# Mutating a minibinder against a hemerythrin domain-containing protein

The target is a hemerythrin domain-containing protein from Actinomycetes, and the sequence used may be a single domain of it. The binding site is a mostly helical surface rich in aspartate and glutamate. The binder has 74 residues and meets this surface with two helices.

Target sequence: MEDLFRRMRSVEADRAAALEEFSALLVAHGEAEENKVYGALKRFRDIDDDEVEHGSEEHAEGNEALLALLEVDEVGSDTWDEKLEDLVEAVTHHLDEEERTILNGARENVPDERRAELAGAFLEERARQLDSGCGDIENVRKIVNR

Starting binder: GMSPEAALREALRELAKYRAKARRRYERSYKRKVKKKGRPLTEEEKAALRARLDREMAYAVRRAKRIFLRRLRQ

All structures and outcomes here are computed predictions, and none comes from an experiment. Each round mutates the best design so far and is compared with it. Residues belong to the binder unless labelled as the target's.

## Round 1: R25V + E56A + R70L

This combination is expected to hurt, and the model cannot place the variant reliably. In the starting design, R25 on helix 1 hydrogen-bonds to target H54 and forms a salt bridge with target E57. On helix 2, E56 hydrogen-bonds to target H54 and H93, and R70 pairs with target D86. Nonpolar side chains cannot make these bonds, though the blame cannot be divided among them.

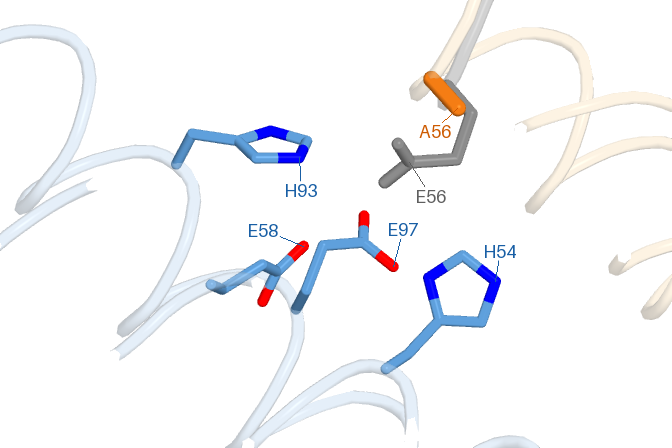
E56A with target H54, E58, H93 and E97; close-ups show old side chains in gray, new ones in orange and target residues in blue. Only one of the repeated predictions is pictured each time, with dashes for its possible hydrogen bonds; the text follows the consensus of the predictions, so the two can differ.

## Round 2: R70K

R70K scores below the starting design, with no dependable binding geometry. Lysine keeps the charge that pairs with target D86, so charge alone does not explain the result. Arginine's longer reach may matter in this starting arrangement.

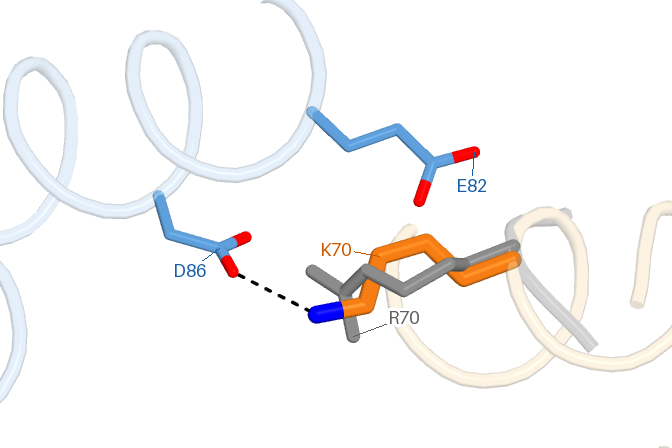
R70K with target E82 and D86.

## Round 3: R25E

R25E is predicted to be neutral and is not kept. Glutamate still lies against target H54 and hydrogen-bonds to it, but the salt bridge with target E57 goes. That bridge appears dispensable.

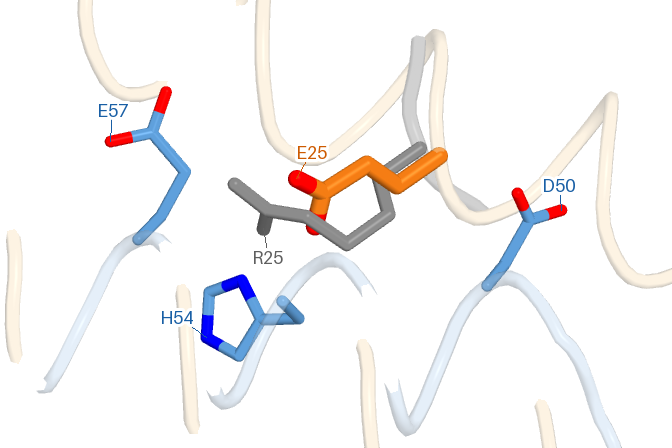
R25E with target D50, H54 and E57.

## Round 4: R63E

The predicted effect of R63E is negative, and the variant's placement becomes uncertain. R63, on helix 2, pairs with target E61. Reversing its charge probably turns attraction into repulsion.

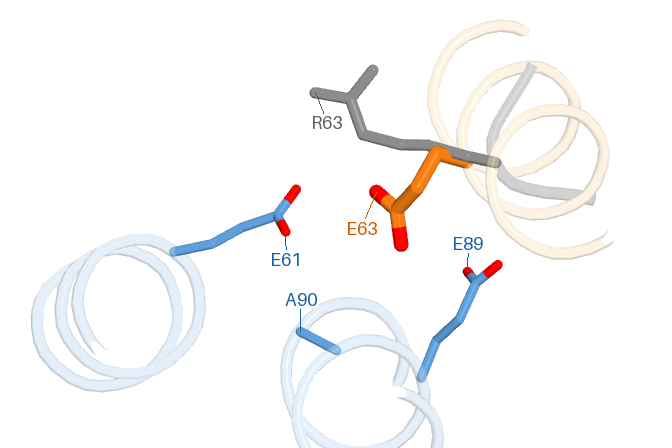
R63E laid onto the earlier design's pose, with target E61, E89 and A90.

## Round 5: K21E + R62Y + R66Y

These mutations are predicted to be damaging, leaving no trustworthy model of the complex. K21 only grazes target E57, as R62 does target E89 and H93. R66 is more engaged, bonding to the backbone of target E82, resting against target E85 and pairing with target D86. Its loss is a plausible cause, but all three mutations remove positive charge near acidic residues.

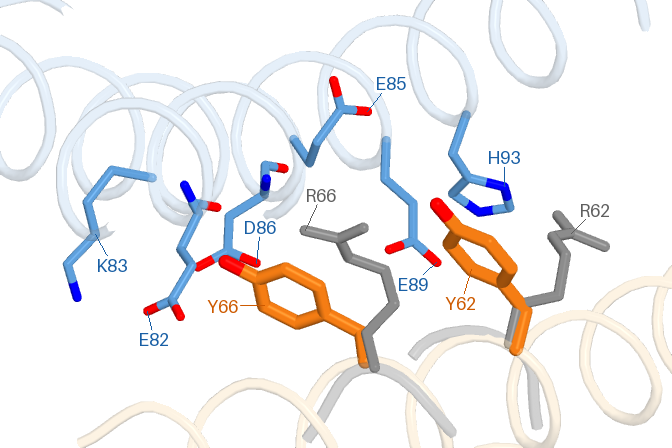
R66Y and R62Y laid onto the earlier design's pose, with target E82, K83, E85, D86, E89 and H93.

## Round 6: R25S + R50K + E56K

This variant scores above the starting design and becomes the best design so far. E56 sat close to the like charges of target E58 and E97. K56 instead forms salt bridges with target E58 and E61 and leans on target H93. The small S25 gives up target H54 and hydrogen-bonds to target E57, while position 50 has no lasting target contact before or after.

The binder also shifts. R28 trades target D50 for target E57, Y18 and K21 reach target E61, and R32 loses its bridge to target E53. Relieving repulsion at position 56 is an attractive explanation, but that mutation is not tested alone.

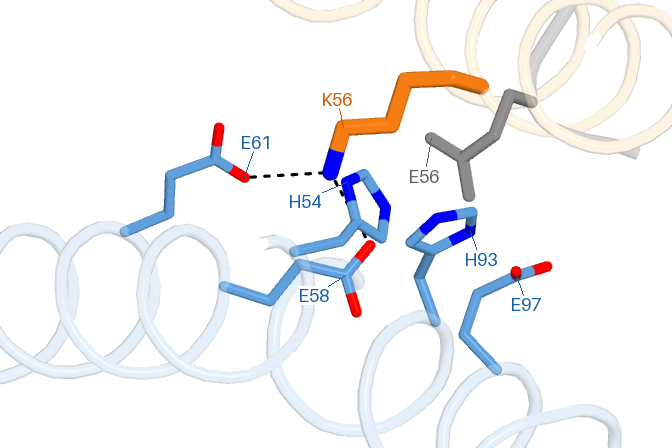
E56K with target H54, E58, E61, H93 and E97.

## Round 7: R71Y

R71Y is predicted to be strongly deleterious, with no reliable placement on the target. R71, near the end of helix 2, now pairs with target E82. Uncharged tyrosine cannot form that salt bridge, which may secure this end of the binder.

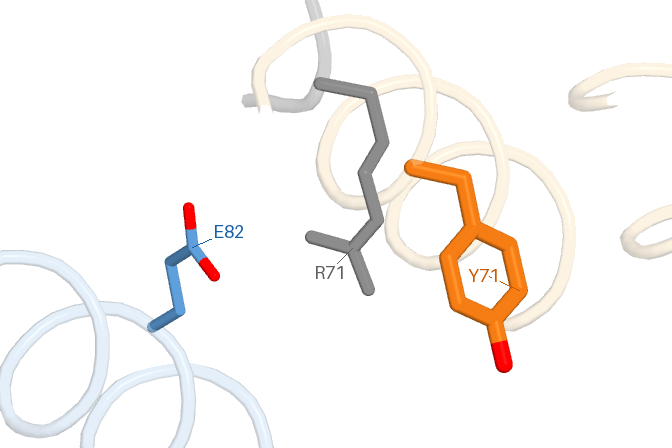
R71Y with target E82.

## Round 8: K50R

Restoring arginine at position 50 is expected to hurt. Neither side chain on this part of helix 2 holds a steady target contact, and R70 even gains a bridge to target E82. The contacts do not explain the result, but it suggests that K50 contributes to the gain in round 6.

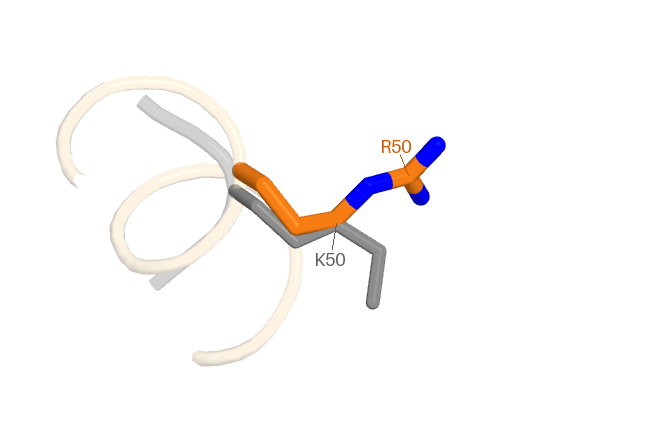
K50R, with no target residue close enough to draw.

## Round 9: R55G

R55G scores far below the best design so far, and the model no longer settles on a complex. R55 pairs with target E97 and lies along target R100, despite their like charges. Glycine removes both contacts and may also loosen helix 2.

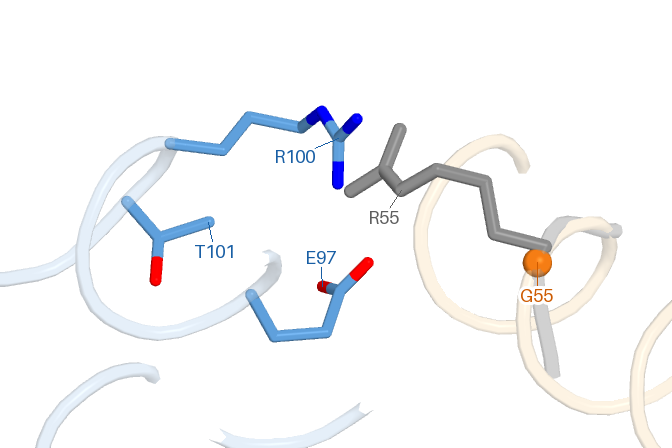
R55G laid onto the earlier design's pose, with target E97, R100 and T101.

## Round 10: R23Y

R23Y is predicted to be beneficial and is carried forward. Neither residue at this helix 1 position consistently touches the target, and K21 loses its contacts with target E61. Any benefit is presumably indirect, since the contacts do not account for it.

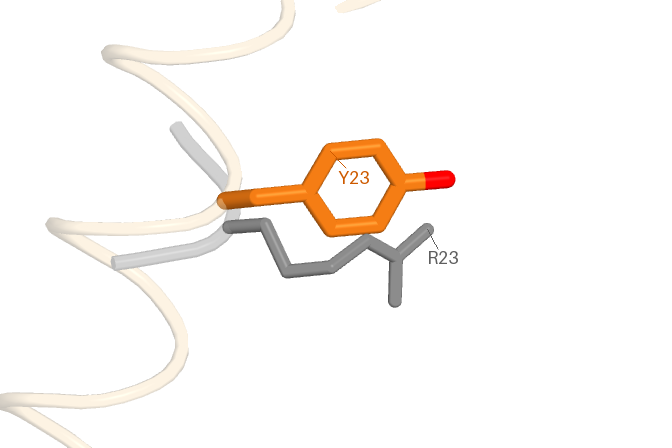
R23Y, with no target residue close enough to draw.

## Round 11: R66K

For R66K, the predicted effect is negative. Arginine rests against target E85 and D86 and bridges target D86 and E89. Lysine retains only target E89, and R70 loses touch with target D81. Arginine's broad guanidinium group probably spans neighbouring carboxylates better than lysine's single amine.

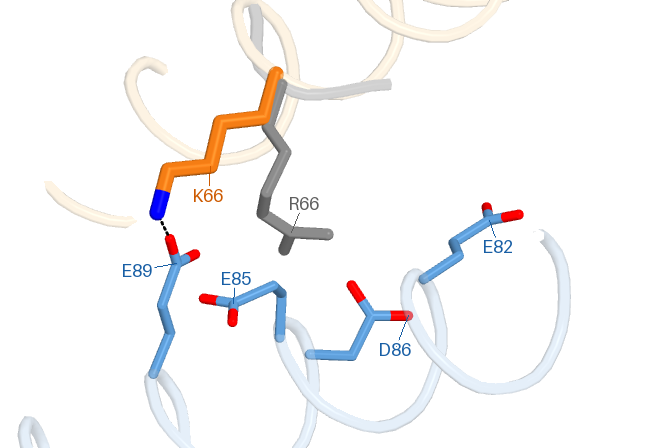
R66K with target E82, E85, D86 and E89.

## Round 12: K21I + S25K + R55Y

Together these mutations score below the best design so far. I21 loses a faint contact with target E64, and K25 swaps the hydrogen bond to target E57 for bridges to target E61 and E64. Y55 leaves target E97 and R100 to hydrogen-bond with target E89 and touch target H93.

The binder moves. Y59, R62 and R70 gain contacts, but R28 loses target E57, and S29 and R32 lose contacts with target D50. The new interactions apparently do not make up for the old.

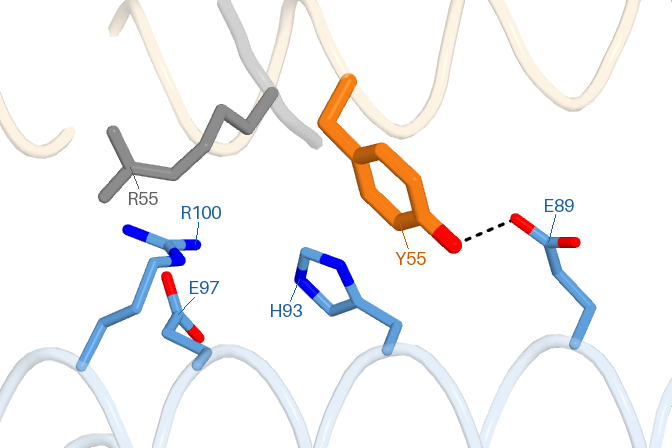
R55Y with target E89, H93, E97 and R100.

## Round 13: K21D

K21D is predicted to be damaging. Lysine only brushes target E64, aspartate makes no stable contact, and R70 slips off target D81. So little direct contact changes that the cause may be longer-range repulsion, or aspartate's poor fit in a helix.

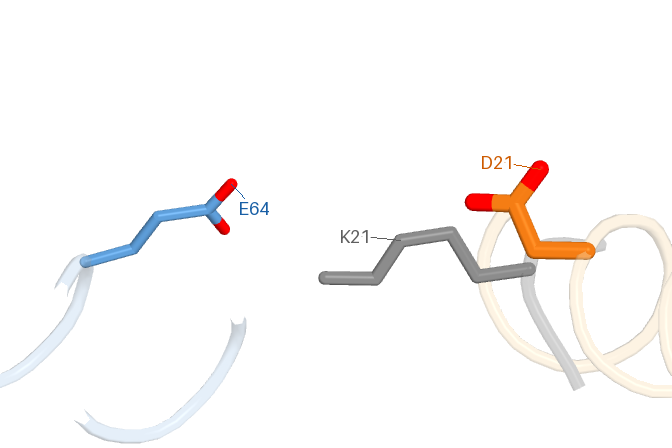
K21D with target E64.

## Round 14: K33E

K33E is expected to hurt badly, and no convincing complex emerges. K33, on helix 1, pairs with D48 in a target loop and rests against target D50. Glutamate would face a run of acids, target D48 through E51, which probably repels it.

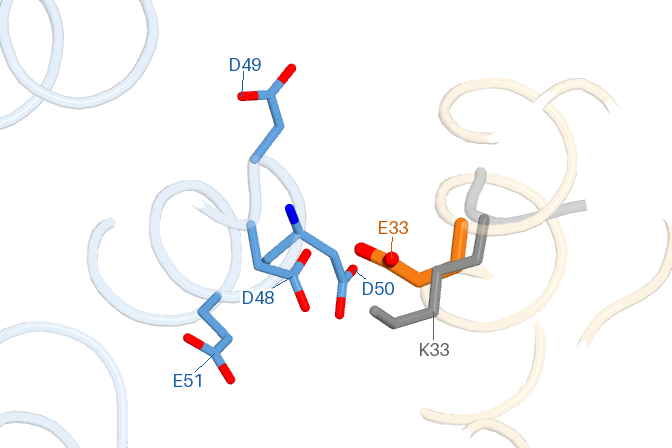
K33E laid onto the earlier design's pose, with target D48, D49, D50 and E51.

## Round 15: R28K + R52N + Y59N

The predicted effect is strongly negative, with the binder's position left unresolved. R28 pairs with target E57. R52 bridges to target D50 and touches target H54, while Y59 covers target E89 and A90. Short, neutral asparagine offers neither arginine's charge nor tyrosine's broad ring, but no mutation can be singled out.

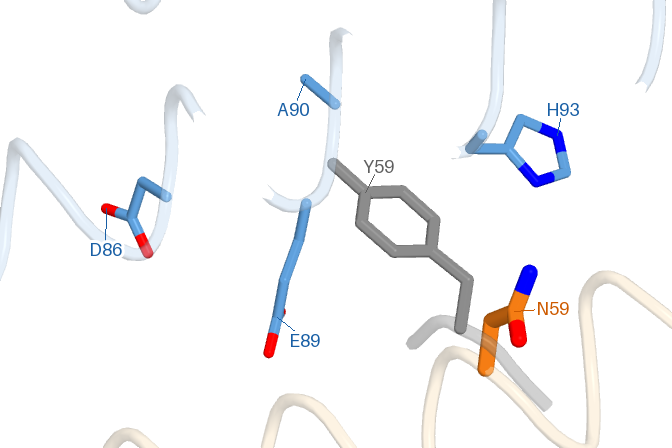
Y59N laid onto the earlier design's pose, with target D86, E89, A90 and H93.

## Round 16: Q74H

Q74H is predicted to be tolerated, without a gain, so glutamine stays. Both residues touch target D78, and histidine adds a hydrogen bond. At the binder's presumably mobile C-terminus, that bond may be worth little.

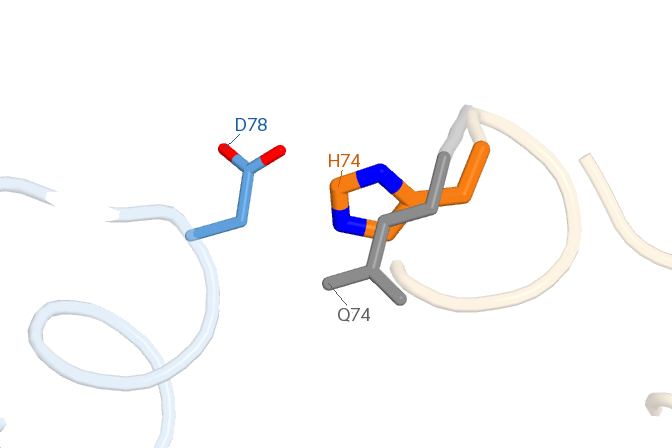
Q74H with target D78.

## Round 17: Y18F

Y18F is predicted to be advantageous and joins the best design so far. By now Y18, on helix 1, has no persistent target contact, and neither does phenylalanine. Elsewhere, Y59 gains a hydrogen bond to the backbone of target A90, and R62 a bridge to target E89. Removing the hydroxyl may subtly adjust how the helices sit.

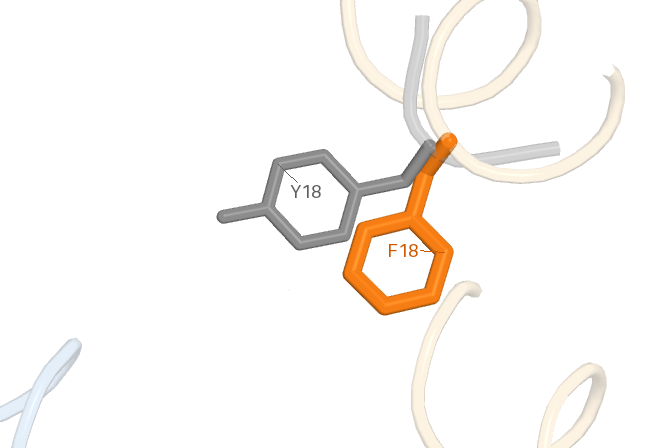
Y18F, with no target residue close enough to draw.

## Round 18: R28H + R32K + R70A

This set scores level with the best design so far and is not adopted. H28 loses the bridge to target E57, and K32 pairs with target E53 in place of target D50. A70 still touches target E82 but no longer target D81. A new bridge from R52 to target E51 may compensate. Position 70, which has lost its bridge to target D86 since round 2, seems more forgiving in this setting.

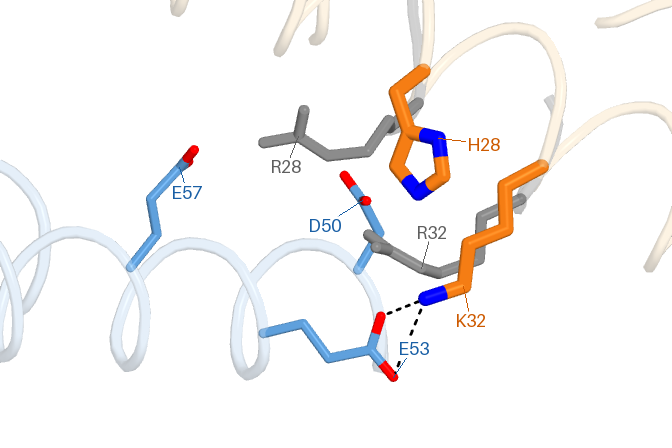
R32K and R28H with target D50, E53 and E57.

## Round 19: E10D

E10D is predicted to be neutral and is left out. It shortens an acidic side chain on helix 1 that has no regular target contact. R62 loses its bridge to target E89, apparently at little cost.

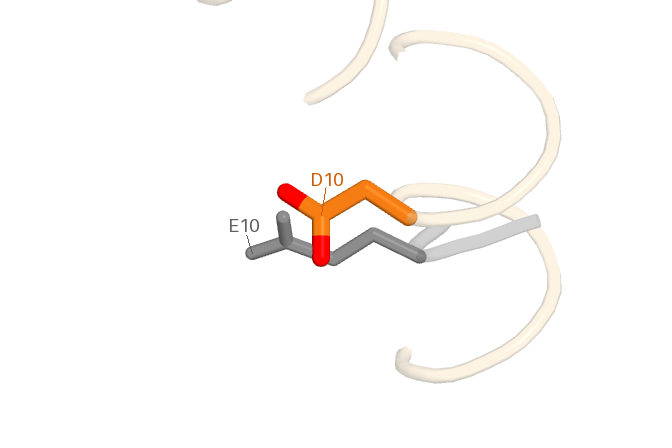
E10D, with no target residue close enough to draw.

## The resulting design

The best design overall comes from round 17 and carries Y18F + R23Y + R25S + R50K + E56K. It scores far above the starting design, and its interface is predicted with confidence.

Final binder: GMSPEAALREALRELAKFRAKAYRSYERSYKRKVKKKGRPLTEEEKAALKARLDRKMAYAVRRAKRIFLRRLRQ

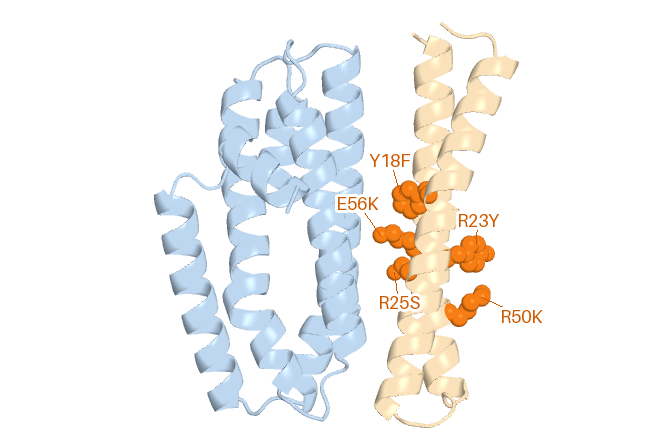
The final complex, with the target in pale blue, the binder in pale orange and side chains that differ from the start as orange spheres.

## What this target wants from a binder

The predictions favor positive side chains placed against the target's acidic patches. Single mutations point most strongly to K33 at target D48, R55 at target E97 and R71 at target E82. Position 66 favors arginine over lysine, spanning target D86 and E89, and R63, which ends up paired with target D86, is best kept positive.

The modelled interface also uses K56 at target E58 and E61, R52 at target D50, a small polar S25 at target E57 and the ring of Y59 over target E89, A90 and H93. Evidence for these comes from combined mutations. Positions 28, 32 and 70 tolerate a joint change, while F18, Y23 and K50 are favored without steady target contact.

The predictions argue against acids at positions 21, 33 and 63, and against removing the charge at 55 or 71. They also caution against assuming that lysine can replace arginine, or that an added hydrogen bond makes a better design.